Researcher: The target is precorrin-2 dehydrogenase from Actinomycetes: MSAPNDHEPGSPAYLAGLLLRNRDVLVVGAGHVAERRLRRLLEVGASVRVVAPEATKAIAALDEEGLVAWRARPFVDDDLDGAWYVIAATDSAEVNAAVASGAEARHTFCVRSDEAFGGSAWTPATYNVQDLTVAVIGNRDPQRSKAVREAIRQSLGDGS

The starting design is a 70-residue minibinder: GKRTRRRVVVYKDDDDRDVLVIYYYDEDTGTTTVYLYYFDDDDDDDDDDAYLKVLVFDPNGNLISAKVYR

Predicted starting complex, target first:
Amino acid sequence: MSAPNDHEPGSPAYLAGLLLRNRDVLVVGAGHVAERRLRRLLEVGASVRVVAPEATKAIAALDEEGLVAWRARPFVDDDLDGAWYVIAATDSAEVNAAVASGAEARHTFCVRSDEAFGGSAWTPATYNVQDLTVAVIGNRDPQRSKAVREAIRQSLGDGS
Amino acid sequence: GKRTRRRVVVYKDDDDRDVLVIYYYDEDTGTTTVYLYYFDDDDDDDDDDAYLKVLVFDPNGNLISAKVYR
Repeated sequence: MSAPNDHEPGSPAYLAGLLLRNRDVLVVGAGHVAERRLRRLLEVGASVRVVAPEATKAIAALDEEGLVAWRARPFVDDDLDGAWYVIAATDSAEVNAAVASGAEARHTFCVRSDEAFGGSAWTPATYNVQDLTVAVIGNRDPQRSKAVREAIRQSLGDGS
Repeated sequence: GKRTRRRVVVYKDDDDRDVLVIYYYDEDTGTTTVYLYYFDDDDDDDDDDAYLKVLVFDPNGNLISAKVYR
């Protein structure tokens, strides 16, 4: 017989790849958390809207060049209209919860960067190796997920 | 309409920083616009903040414009 939790059933998250090229993605927030989320969105060619009163210099530069469309104001619920995917990445748990709630009402998946169970989607850490993207979705044990991810990286060689 | 082709590459620079490079090639004018987005490694004191370079090349491959956003 096994001790409890010896064989976890895996992550509660359904692992999927989203084909976001030319699809409307809303990012609420424009700080360093939002910056990190933009990396993969830009890489895969999503049509990104950013809503926040203030933005980092990098996000402002991306907007100036037309790589994202930044609206320099607070989030309003109507911003969610037309989004295929939503990322709540502000420093306000209250705003992030409002974003997630509005997305839920629209049956749109939302990542809450501040609270994993407060949204409806997870974005695990990833790395690219050769022509592959590797991610591990765990059961909220980030040290174990990191260790497994690094073991996979060693087996495949360093990506990027 | 405008005819633009897009290509994306990711590499690491000399400081092991991830760099996203986006090429837009305009088939009507033959110009290439290159966006280089240098990612923030971490939030430390050595000024490794994320930044963007934009380079424009004419059809012969000559650089005709460069901007740096820091």

How does it sit?

Modeller: Every structure and binding effect discussed here is computed rather than measured. The binder lays a five-stranded sheet against a mostly helical site. Its V8, V10 and L20 cover target E43, while L20 and Y37 meet target L42, whose backbone accepts a hydrogen bond from R6. Binder D18 and F39 engage target R39, and binder Y35, L52, V54, K67 and Y69 gather around target E65. Residues are the binder's unless marked as the target's, and each design is compared with the baseline, the best so far.

Researcher: What does R6Y do in the first strand?

Modeller: Computed binding goes down. The arginine bonds to the backbone of target L42, and with tyrosine the binder cannot be placed reliably. Losing that long, flexible hydrogen-bond donor may be the cause.

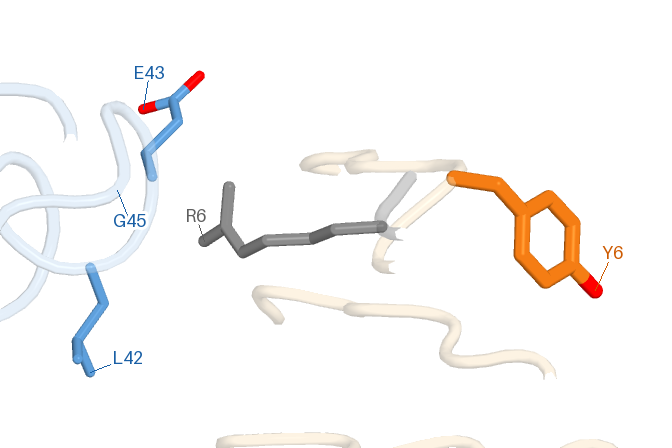
R6Y beside target L42, E43 and G45, with the old side chain gray, the new one orange and target residues blue. Each close-up shows one of several predicted models, with close polar atoms joined by dashes; only those that persist from model to model count as bonds in the text.

Researcher: And L20Y, in the second strand?

Modeller: It comes out far behind in the prediction. Leucine rests against target L42 and E43, whereas the tyrosine design has no dependable placement. The ring is probably too bulky for that space.

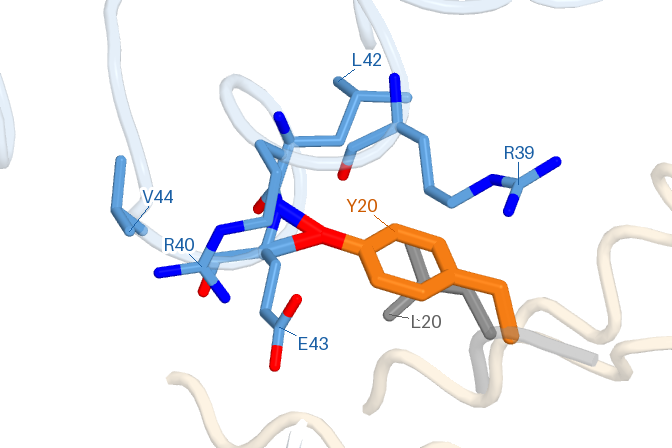
L20Y among target R39, R40, L42, E43 and V44.

Researcher: What about Y11S, Y24I and F39Q together?

Modeller: Computed binding drops sharply. In the baseline, loop residue F39 lies against target R39, Y24 grazes target L67, and Y11 makes no lasting contact. Three aromatic rings disappear at once and the new pose is uncertain, so no single mutation can be blamed.

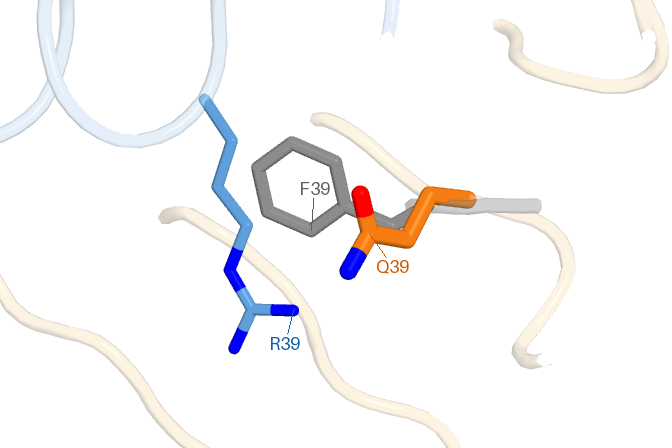
F39Q near target R39, with the variant laid onto the earlier pose.

Researcher: How do L20D, Y35H and A50I fare?

Modeller: They fall far behind in the prediction, with no trustworthy pose. L20D puts an acid beside target L42 and E43, plausibly a poor match for both. But Y35H also alters a third-strand contact with target E65 and L67, and A50I enlarges a loop residue near target E35 and A58.

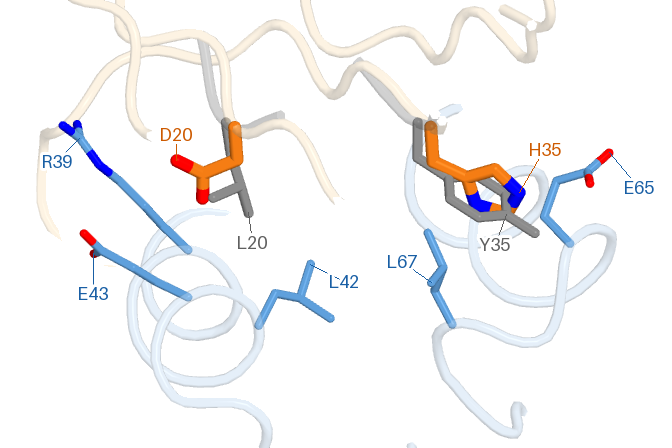
L20D and Y35H overlaid on the earlier pose, with target R39, L42, E43, E65 and L67.

Researcher: And A50K alone?

Modeller: Computed binding falls. Alanine only brushes target E35 and A58. Lysine might seem a partner for that glutamate, but the binder's placement becomes uncertain. Perhaps the loop has little room for a long side chain.

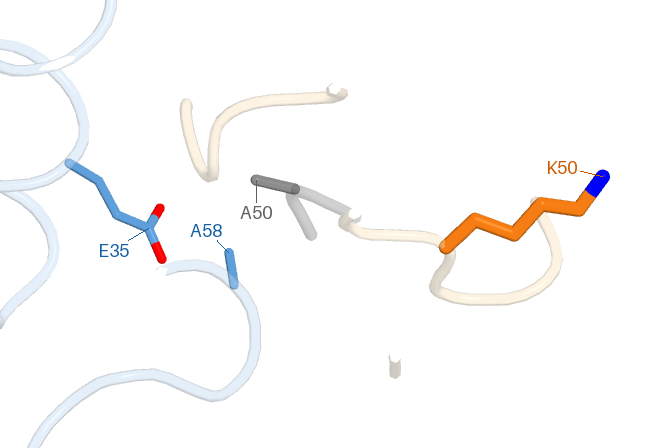
A50K overlaid on the earlier pose, near target E35 and A58.

Researcher: What happens with V8A?

Modeller: Computed binding goes up, and this becomes the baseline. Alanine keeps valine's contact with target E43, while nearby R6 gains contact with target R21 and a hydrogen bond to the backbone of target E43. The smaller side chain may let the first strand settle closer.

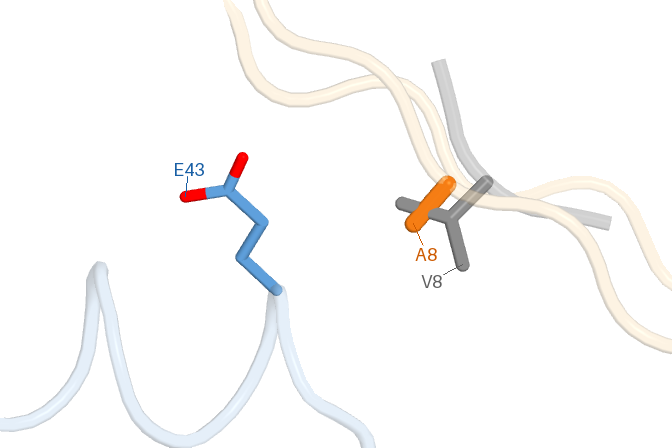
V8A beside target E43.

Researcher: From there, what about A8N with Y37L?

Modeller: The pair comes out behind in the prediction. Asparagine loses hold of target E43. In the third strand, Y37 spans target L42, A58 and L62, but leucine reaches only the last of these. The binder shifts, and R6 loses its contacts with target R21, L42 and E43. Either mutation could be responsible.

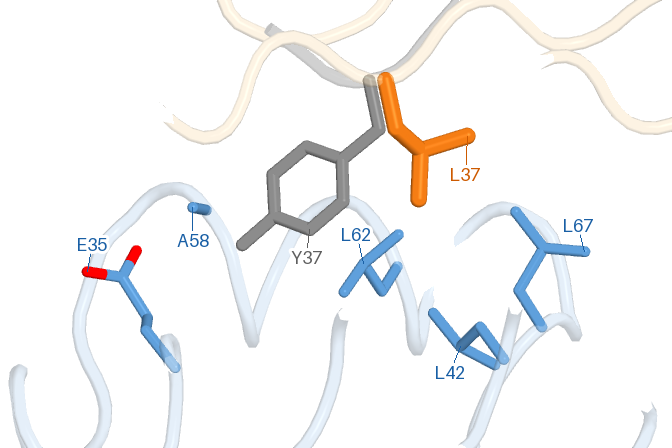
Y37L with target E35, L42, A58, L62 and L67.

Researcher: How about V21A, F39Y and D45P?

Modeller: That design comes out ahead in the prediction, and all three carry forward. Tyrosine keeps a ring against target R39, while positions 21 and 45 have no steady contact before or after. The pose moves: R5 takes over from R6 in bonding to the backbone of target L42 and E43, and K67 gains a salt bridge to target E64. The credit cannot be divided among the mutations.

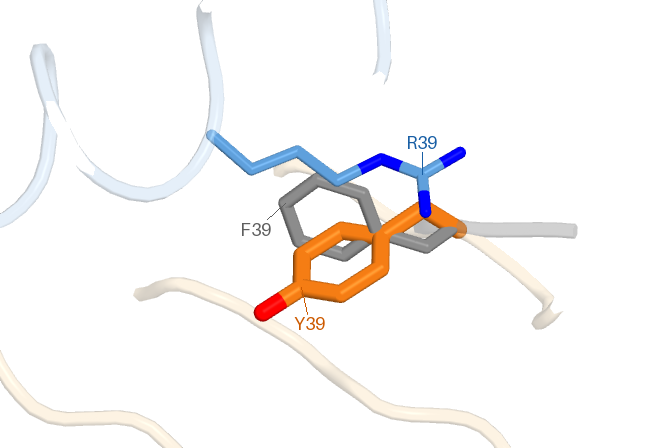
F39Y beside target R39.

Researcher: What do D42L and K67W do?

Modeller: Computed binding goes down steeply, and no reliable pose emerges. Tryptophan cannot replace the fifth-strand lysine's salt bridges to target E64 and E65. That is a plausible cause, although loop residue D42, which skims target R36 and R39, changes too.

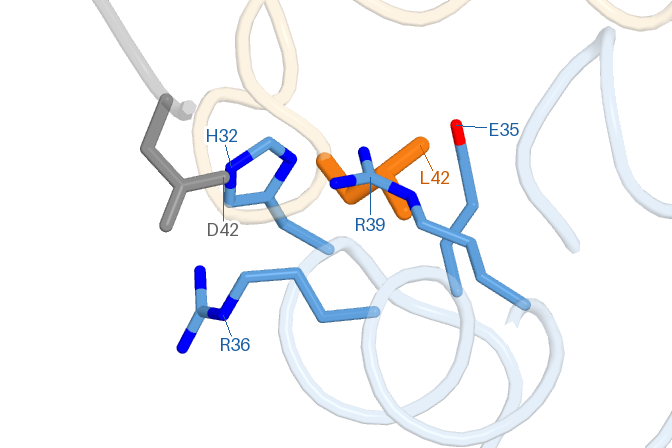
D42L overlaid on the earlier pose, near target H32, E35, R36 and R39.

Researcher: And V10T with D48Y?

Modeller: Computed binding rises, making this the baseline. Valine leans on target E43, whereas threonine lightly touches target R39, E43 and N128, polar surroundings that may suit its hydroxyl. Loop position 48 makes no steady contact either way. Elsewhere, I22 meets target L42 and the D42 backbone bonds to target R36. Neither mutation is tested alone.

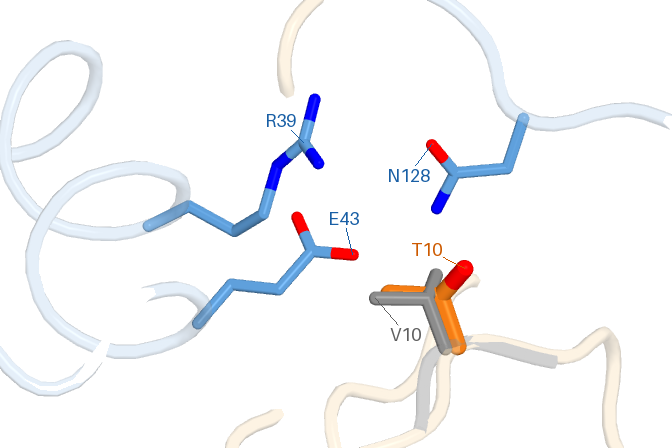
V10T near target R39, E43 and N128.

Researcher: What about Y39Q, D41L and R70L?

Modeller: The prediction puts them far behind. Glutamine trades the ring's contact with target R39 for a hydrogen bond. L41 touches target R36 and R39 but cannot make aspartate's salt bridge to the latter. Position 70 still grazes target K57, and R5 loses its backbone bonds to the target. The new contacts apparently fail to compensate.

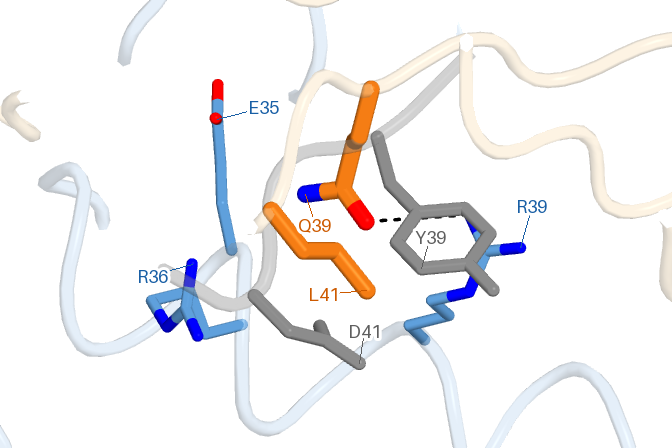
D41L and Y39Q with target E35, R36 and R39.

Researcher: How do D43A and R70A fare?

Modeller: They come out ahead in the prediction, and both are kept. D43 only brushes target R36, but A43 hydrogen-bonds to it through the backbone. The D40 and D41 backbones join in, while D42 loses its bond and sits near the like-charged target E150. Position 70 remains marginal at target K57. The loop may fit the arginine better, though neither mutation is isolated.

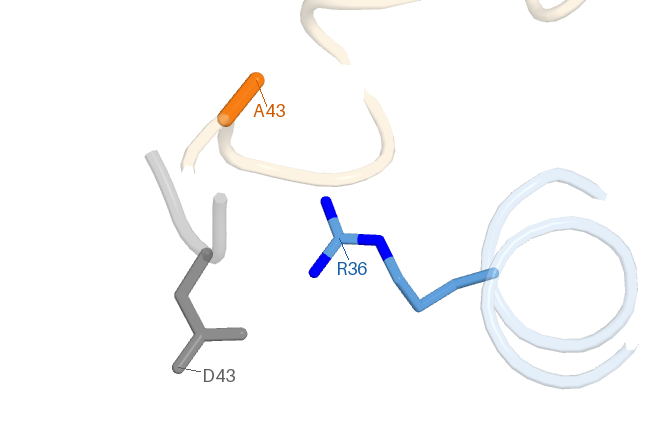
D43A beside target R36, with the old binder laid onto the new pose.

Researcher: What does D41S do in that loop?

Modeller: Computed binding goes down. Aspartate makes a salt bridge to target R39 and a backbone hydrogen bond to target R36, while serine hardly reaches either. D40 also loses its bond to target R36, suggesting that the charge pair helps position the loop.

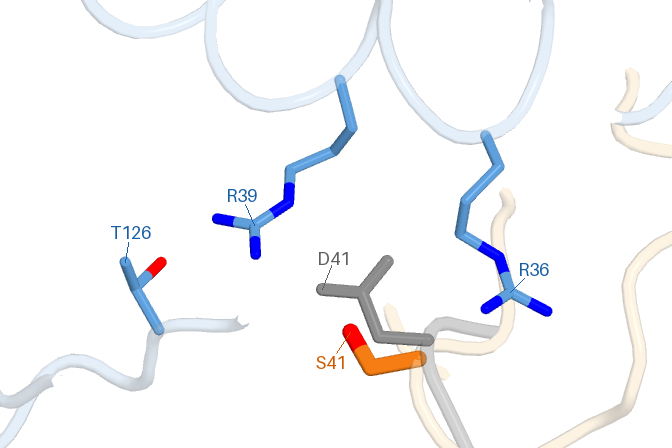
D41S with target R36, R39 and T126.

Researcher: And R5V with D49T?

Modeller: This design lands far behind in the prediction. Valine cannot make arginine's hydrogen bonds to the backbone of target L42 and E43, and threonine loses aspartate's bond to target H32. R6 regains its bond to target L42, apparently not enough to offset the changes.

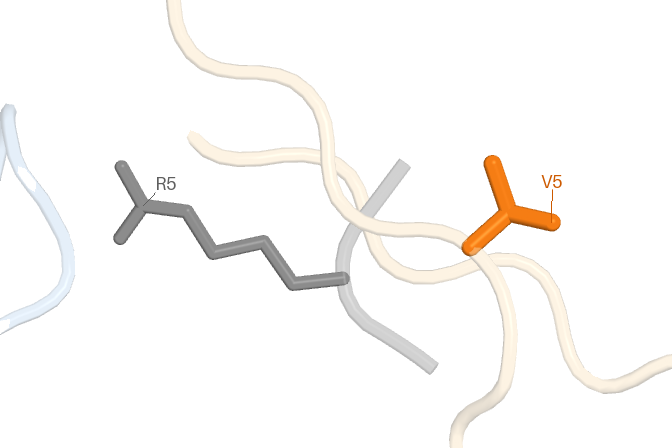
R5V, with the old binder laid onto the new pose and no target residue close enough to draw.

Researcher: What about R5A, P45I and A50V?

Modeller: Computed binding falls a long way. In the baseline, R5 bonds to the target backbone, P45 now rests on target H32 and R36, and A50 both touches target E35 and bonds to it through the backbone. None of the replacements holds a steady contact, so each loss may contribute.

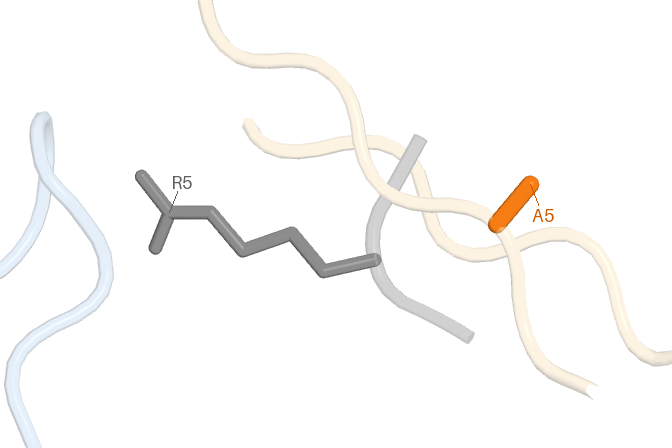
R5A, with the old binder overlaid on the new pose and no target residue near enough to show.

Researcher: And D41H?

Modeller: It comes out far behind in the prediction. Histidine keeps neither the salt bridge to target R39 nor the bond to target R36, and D40 and A43 also release the latter. As with serine, the loop seems to miss the aspartate, and the added bulk may worsen the fit.

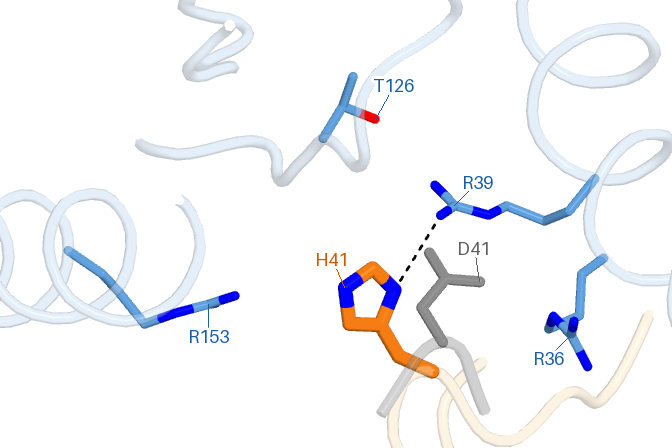
D41H with target R36, R39, T126 and R153.

Researcher: Which design is best overall?

Modeller: The one carrying V8A, V10T, V21A, F39Y, D43A, D45P, D48Y and R70A. Its computed binding is far above the start's, and its interface is confidently predicted. Its sequence is: GKRTRRRAVTYKDDDDRDVLAIYYYDEDTGTTTVYLYYYDDDADPDDYDAYLKVLVFDPNGNLISAKVYA

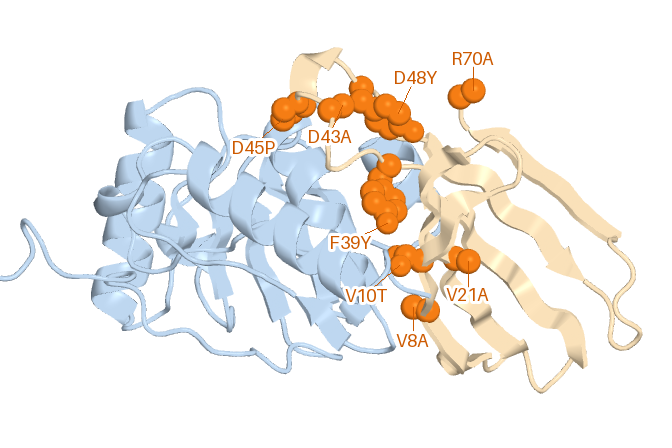
The whole final complex, with the target pale blue, the binder pale orange and side chains that differ from the start as orange spheres.

Researcher: What does this target want from a binder?

Modeller: The predictions favor a sheet that covers target L42, L62 and L67 with nonpolar and aromatic side chains, here L20, I22, Y24, Y35, Y37 and L52, while V54 and Y69 meet target E65. Beside target E43, they favor a small residue at 8 and an arginine reaching the target backbone, here R5. In the loop, they favor aspartate at 41 for target R39, with backbone groups around target R36. A ring at 39 and lysine at 67 also look useful, though that evidence comes from combined mutations.

They disfavor tyrosine at 20, lysine at 50 and replacing D41. Less directly, they warn against an acid at 20, other bulky residues at 50, and removing whichever arginine holds the target backbone.